# Fitting an antibody to a bacterial four helix bundle protein

The surface this antibody Fv covers is a largely helical face of a bacterial four helix bundle protein, where nonpolar side chains lie among charged and polar ones. All structures and binding effects described here are inferred by computation, not observed in experiments.

Target sequence: MSNFRNLQIWQKSMTLTTNIYIATKNFPKEEIFTLTSQIRRSSISIPSNIAEGFGRDSNKEYLRFLNVSIASLFELQTQLEIGKNIEYLTELEFNKIYEDTRELERMLVSFIKKIKERD

Starting design: VH: EVQLVQSGAEVKKPGSSVKVSCKASGGTFRYYAFSWVRQAPGQGLEWMGAINPTFGSANYAQKFQGRVTITADESTSTAYMELSSLRSEDTAVYYCARSAAFSSWLEYWGQGTLVTVSS VL: NFMLTQPHSVSESPGKTVTISCTRSSGDIEDSTVQWYQQRPGSAPTTVIYEGTKRPSGVPDRFSGSIDSSSNSASLTISGLKTEDEADYYCQSADYSDEIIIFGGGTKLTVL

Backbone model:
Amino acid sequence: MSNFRNLQIWQKSMTLTTNIYIATKNFPKEEIFTLTSQIRRSSISIPSNIAEGFGRDSNKEYLRFLNVSIASLFELQTQLEIGKNIEYLTELEFNKIYEDTRELERMLVSFIKKIKERD
Amino acid sequence: EVQLVQSGAEVKKPGSSVKVSCKASGGTFRYYAFSWVRQAPGQGLEWMGAINPTFGSANYAQKFQGRVTITADESTSTAYMELSSLRSEDTAVYYCARSAAFSSWLEYWGQGTLVTVSS
Amino acid sequence: NFMLTQPHSVSESPGKTVTISCTRSSGDIEDSTVQWYQQRPGSAPTTVIYEGTKRPSGVPDRFSGSIDSSSNSASLTISGLKTEDEADYYCQSADYSDEIIIFGGGTKLTVL
């Protein structure tokens, strides 16, 4: 029986969340309840919704949660770019994380396409 | 310096099992994924499966599902591939390869381990 | 899963240019990255191109990669061919939906 922990989209989104916490730990302290918390919340939502969708009985419900995951990924990408634009992230720090989010995006899109094709 | 050093060549009888090791150095073992790729004499490269040691779970090509077990031991920085119910067509060179967590690029390769299956 | 189709063999003279194709059978070639590996007899593969167009450190710039979405293919181009370029070449991509890695069938390059 497959476990959601075996999904690479889940594993990579967990790694991305860890990297987000590391990358934001030196953000200005006044952002703890604003940008920092928003970026971290968006990152946590990605693996959380993958796991929840995996537990659903139908492909329709599975897709609903996967769509929340990819929407949260887009939100994260936006927040990371804000962090770069206001110089909380260097260009190098931003580019590395952003490339990781793009790879995960490709994986999620491909996974969603496959689930849609089951019907 | 990144190195993947594999265990030595093996001669096996049909129906038995083989376990090949891949000791990794250079970098922190759990930050990478480890793939196993085989190549029968005169044939192309065939991906068998991979493991991310952080999560301890492996994924496999469908052809090998049920016969291959991929594991990792973080304390020794060693990945393992065990192939059971050996047949003569399993005669091949078995490679381990390392990739960054978000990459499908098999950047570093071990030297290969020849496994010969003969009656 | 999709397949990656390469010509079985190609040959060309020293100093000339060769292009090896890698065609994806289903889905889009741009859905994942494409790598190219060189393998000489008795040796492990080594990377000549990663992420479609990038060269690892130490790979000569006469090796180049490209992606053509209209033909759904990747290509490896080797200019200024040398006899040491004679090898097998494999393209490789990933099927993210099934979470597997897929190799092309390989191309034997002969330098005559």

The prefixes H: and L: mark the antibody's heavy and light chains, and unprefixed residues belong to the target. Numbering is sequential along each chain.

At the start, H:F55 in CDR-H2 rests against W10, Q11 and M14, while H:F102 in CDR-H3 meets K12, T15, L16 and D100. In CDR-L3, L:Y96 lies against E103, R106 and M107, and L:D98 forms a salt bridge with K114.

## 1. L:D31->K

Problem: What does reversing this CDR-L1 charge do?

Solution: The modelled interface deteriorates sharply. Aspartate only grazes R106, yet the lysine mutant has no reliable pose. Repulsion from R106 and nearby K113 is a plausible cause. The starting sequence remains the working design.

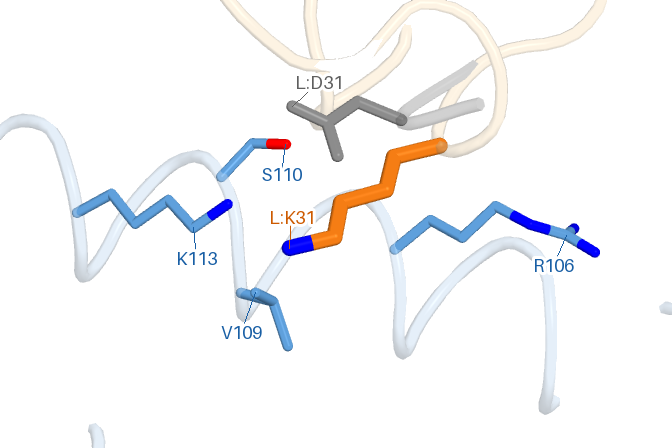
L:D31->K laid onto the earlier pose near R106 and K113, with the old side chain gray, the new one orange and target residues blue. Throughout, dashed lines are the polar contacts of just the one model drawn; the text counts only contacts that most of the models share.

## 2. H:F102->L

Problem: How does leucine compare with an aromatic ring in CDR-H3?

Solution: Predicted binding is stronger, and leucine joins the working design. It keeps the contacts with K12, T15, L16 and D100, perhaps fitting them more comfortably than a rigid ring. The gain comes although L:D98 loses its salt bridge, L:S97 leaves S110, and L:E51 approaches the like-charged E99.

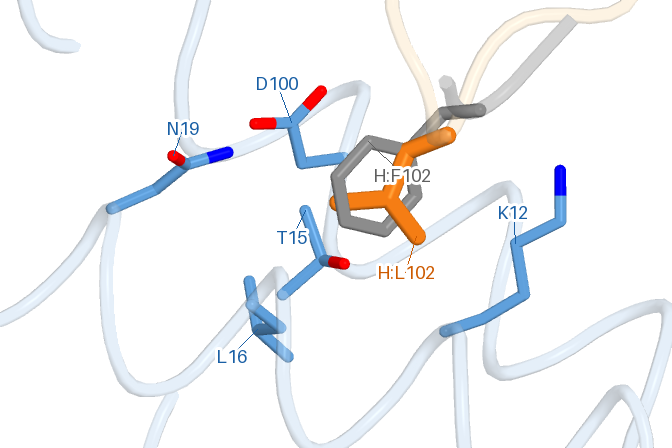
H:F102->L among K12, T15, L16 and D100.

## 3. H:L102->Y

Problem: What happens with tyrosine at the same position?

Solution: It is predicted to destabilize the complex severely, so leucine stays. Packing against K12, T15, L16 and D100 gives way to an uncertain pose. Since phenylalanine is accommodated, the added hydroxyl may lack room or a partner.

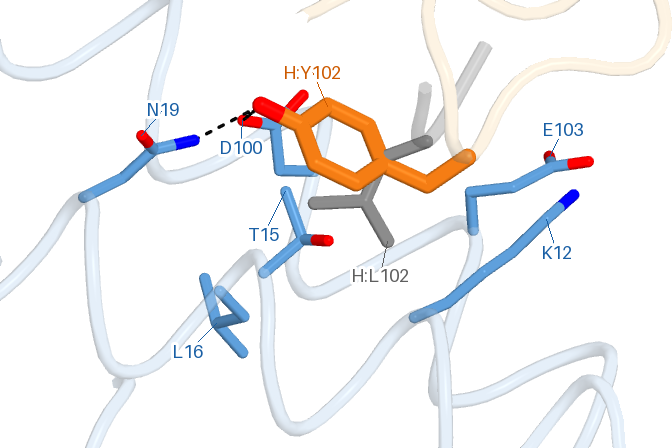
H:L102->Y with K12, T15, L16, D100 and E103.

## 4. H:F55->V

Problem: Can a smaller hydrophobic residue serve in CDR-H2?

Solution: Predicted binding is far weaker, and phenylalanine is retained. Its ring covers W10, Q11 and M14, whereas the valine mutant cannot be placed with confidence. Valine is probably too short to span that patch.

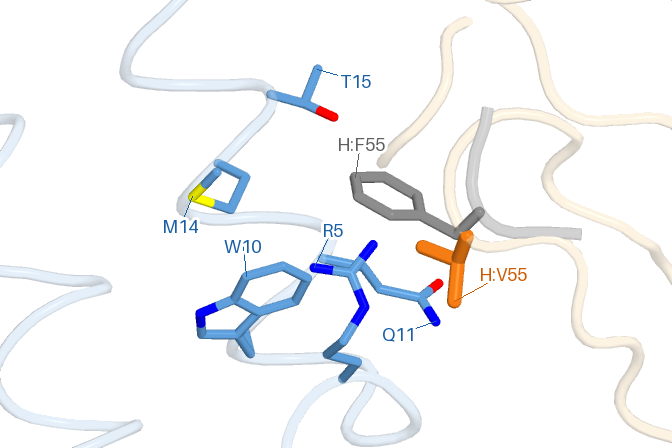
H:F55->V laid onto the earlier pose beside W10, Q11 and M14.

## 5. L:S32->T

Problem: Does an extra methyl group in CDR-L1 matter?

Solution: The replacement is predicted to be harmless, but offers no gain and is not kept. Serine and threonine both merely brush R106, suggesting that the methyl has little to engage.

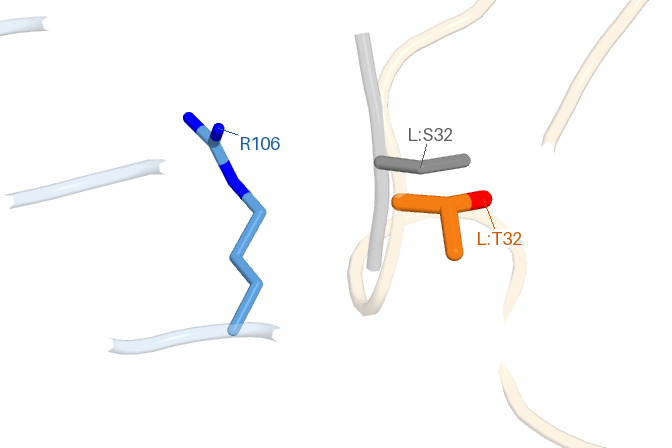
L:S32->T beside R106.

## 6. H:F55->S

Problem: How does a small polar residue fare opposite W10, Q11 and M14?

Solution: The modelled interface deteriorates greatly, and phenylalanine again stays. Serine could in principle hydrogen-bond to Q11, but no dependable pose emerges. Together with valine, this suggests that the patch needs a broad nonpolar partner.

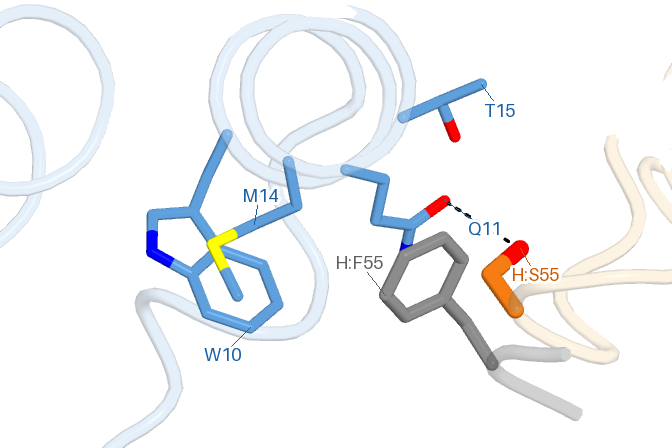
H:F55->S facing W10, Q11, M14 and T15.

## 7. H:L102->H

Problem: Does a compact, polar ring suit this CDR-H3 site?

Solution: Histidine is predicted to be very harmful and is set aside. No convincing arrangement replaces leucine's contacts. The ring nitrogens may be costly to bury against L16 and the hydrocarbon stem of K12.

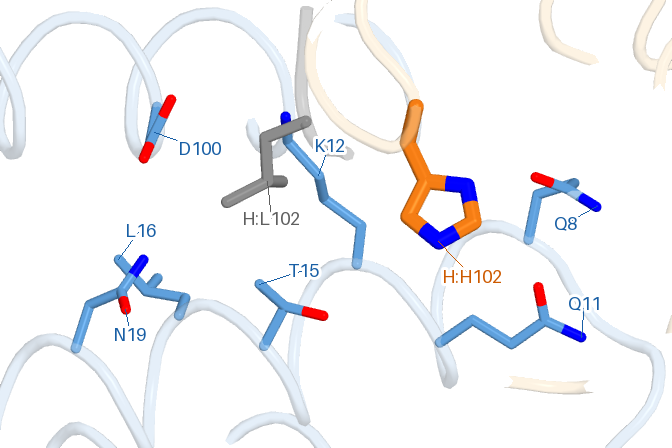
H:L102->H among K12, T15, L16, N19 and D100.

## 8. H:L102->D

Problem: What does a negative charge do where leucine touches both K12 and D100?

Solution: Predicted binding is much weaker, so leucine remains. Aspartate might pair with K12, but the mutant has no trustworthy pose. Lost nonpolar packing and repulsion from D100 probably outweigh any attraction.

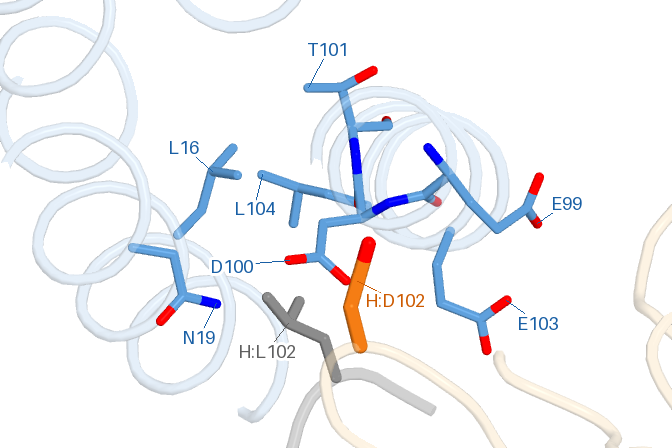
H:L102->D laid onto the earlier pose near L16, E99, D100 and E103.

## 9. H:L102->T

Problem: Threonine offers both a methyl and a hydroxyl, so how does it compare with leucine?

Solution: It is predicted to destabilize the complex, though less than aspartate, and is dropped. Threonine touches T15 and hydrogen-bonds to D100, and the L:D98 salt bridge to K114 returns. These apparently fail to repay the lost packing against K12 and L16.

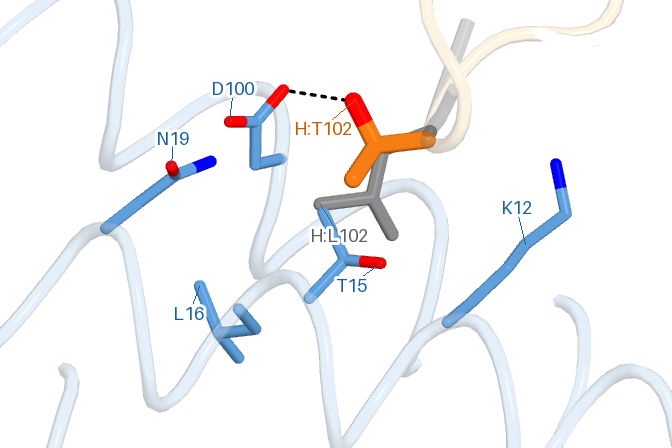
H:L102->T with K12, T15, L16 and D100.

## 10. H:N52->I

Problem: What follows when a CDR-H2 amide becomes a branched hydrocarbon?

Solution: The modelled interface improves, and isoleucine is carried forward. Asparagine hardly reaches Q11, whereas isoleucine lies against K12, presumably along its nonpolar stem. Other new contacts may contribute: H:S57 hydrogen-bonds to N6, H:N59 meets Q8, and H:A101 meets T15.

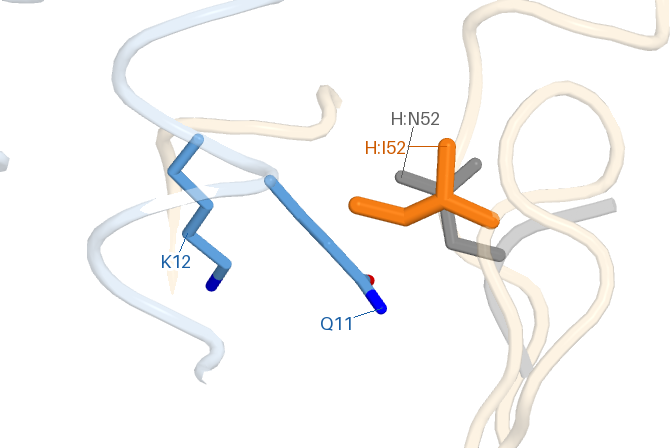
H:N52->I beside Q11 and K12.

## 11. H:A101->G

Problem: What is the effect of removing the methyl next to H:L102?

Solution: The replacement is predicted to be helpful and enters the working design. Alanine touches T15 and makes a backbone hydrogen bond to K12, while glycine only skims D100. However, the H:L102 backbone now bonds to K12, H:Y31 gains a backbone hydrogen bond with T15, and H:Y32 bonds to N19.

Glycine may let the heavy-chain loops settle more closely onto the helix. That seems to outweigh losing L:E51 packing against E99 and the L:D98 salt bridge, which comes and goes among the models.

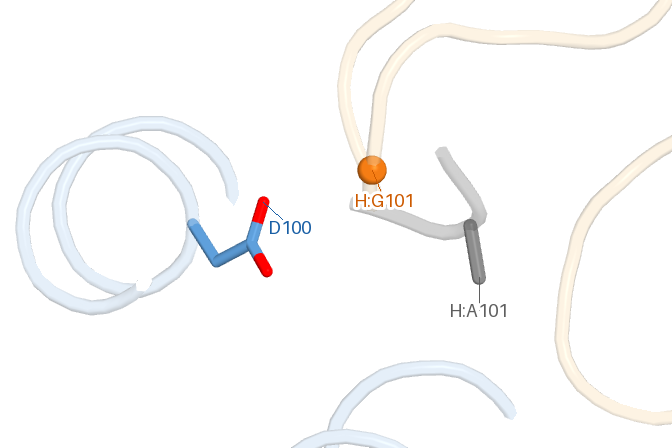
H:A101->G near D100, with the old binder laid onto the new pose.

## 12. L:K54->H

Problem: Can histidine stand in for this CDR-L2 lysine?

Solution: Predicted binding is essentially unchanged, and lysine stays. Its salt bridge with E99 disappears, and histidine makes no lasting target contact. The bridge seems to contribute little, as is common for ion pairs exposed to water.

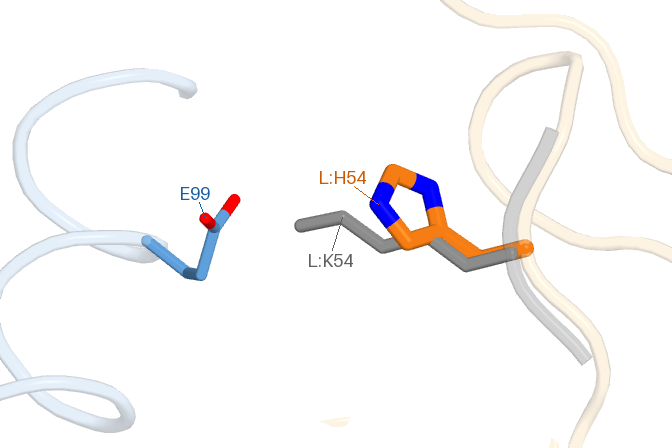
L:K54->H near E99.

## 13. L:E51->R

Problem: What comes of reversing a CDR-L2 negative charge close to E99?

Solution: The modelled interface neither improves nor deteriorates appreciably, so arginine is not adopted. It turns a like-charge encounter into a salt bridge with E99, but L:K54 loses its own, so one partner may simply replace another. Gains elsewhere, including H:Y32 against T15 and H:S103 against E103, bring no clear benefit.

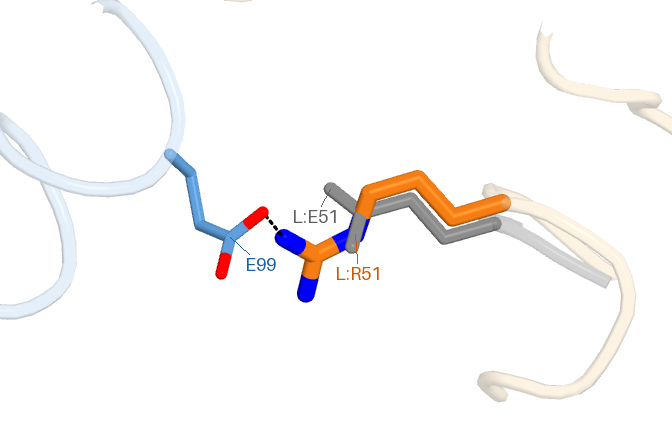
L:E51->R beside E99.

## 14. L:Y96->R

Problem: How does arginine fare at this CDR-L3 position beside E103?

Solution: It is predicted to be highly harmful, and tyrosine is kept. Tyrosine hydrogen-bonds to E103 and lies across E103, R106, M107 and S110, while arginine holds no steady contact. The pose shifts, breaking light-chain bonds to Q8, E99 and K114. Loss of the ring and repulsion from R106 are likely contributors.

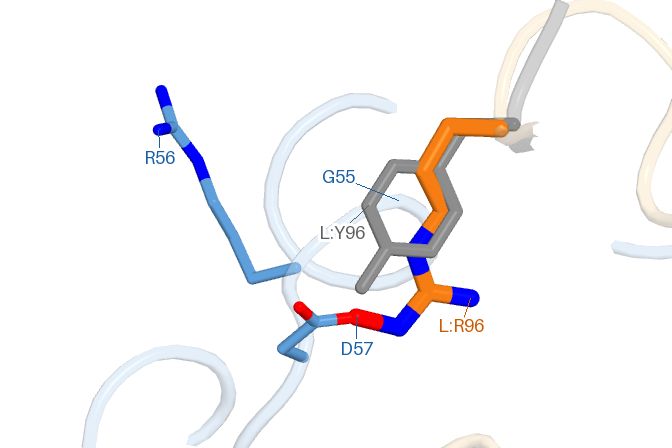
L:Y96->R with G55, R56 and D57, the old binder laid onto the new pose.

## 15. L:S97->M

Problem: Does a longer, nonpolar side chain at the next CDR-L3 position change anything?

Solution: Predicted binding stays about level, and serine remains. Methionine exchanges a backbone hydrogen bond to K114 for packing against that residue, apparently an even trade.

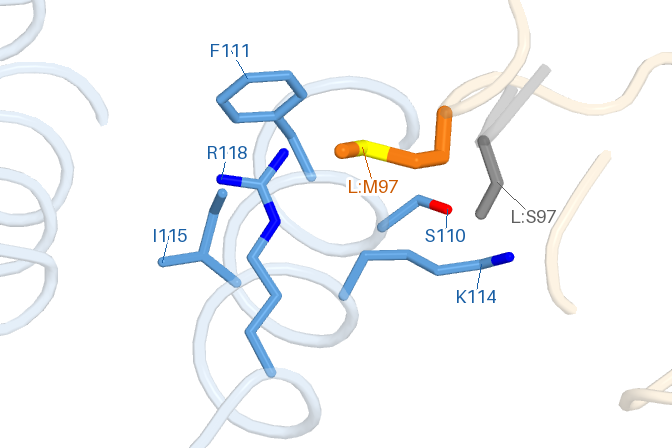
L:S97->M near S110, F111, K114 and I115.

## 16. L:S97->E

Problem: What about placing an acid there, beside K114?

Solution: Glutamate is predicted to be neutral in effect and is not retained. It preserves the backbone hydrogen bond and adds packing against K114, but forms no salt bridge. Its closeness to the negative E117 may cancel any benefit.

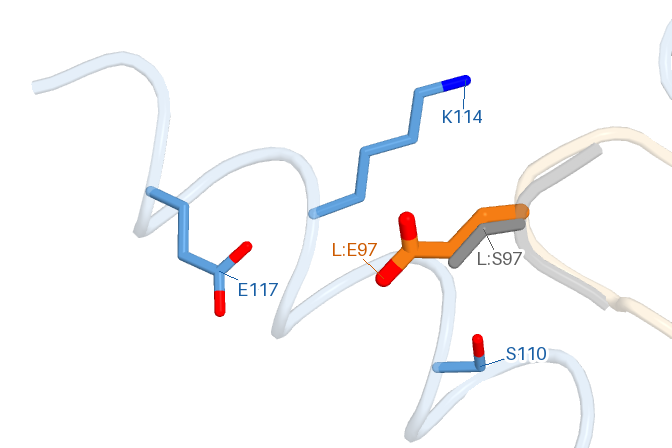
L:S97->E with S110, K114 and E117.

## What this target wants from a binder

The best design of the series carries H:N52->I, H:A101->G and H:F102->L. Its interface is modelled with confidence, and its predicted binding is far stronger than that of the starting design.

Final design: VH: EVQLVQSGAEVKKPGSSVKVSCKASGGTFRYYAFSWVRQAPGQGLEWMGAIIPTFGSANYAQKFQGRVTITADESTSTAYMELSSLRSEDTAVYYCARSAGLSSWLEYWGQGTLVTVSS VL: NFMLTQPHSVSESPGKTVTISCTRSSGDIEDSTVQWYQQRPGSAPTTVIYEGTKRPSGVPDRFSGSIDSSSNSASLTISGLKTEDEADYYCQSADYSDEIIIFGGGTKLTVL

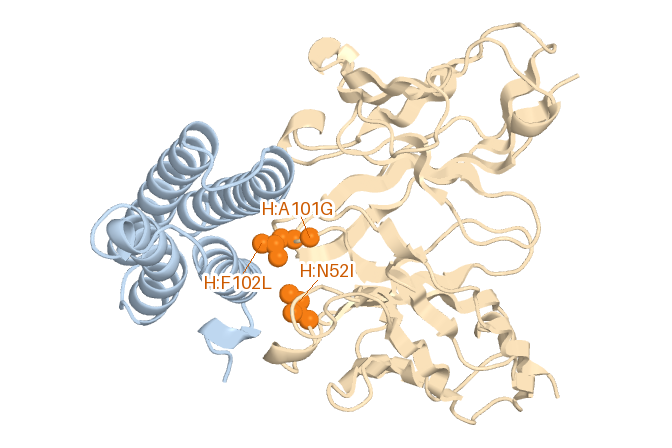
The final complex, with the target pale blue, the binder pale orange and the side chains that differ from the start as orange spheres.

The predictions favor an interface carried by H:F55, H:L102 and L:Y96. H:55 calls for a broad nonpolar side chain over W10, Q11 and M14. H:102 does best with leucine against K12, T15, L16 and D100. At L:96, tyrosine supplies both a packing surface and a hydrogen bond to E103. Around these, the models prefer hydrophobic isoleucine at H:52 against K12, and glycine at H:101.

They disfavor small residues at H:55, polar or charged groups at H:102, lysine at L:31 and arginine at L:96. The replacements tried at L:32, L:51, L:54 and L:97 make little predicted difference, even when a salt bridge is made or broken.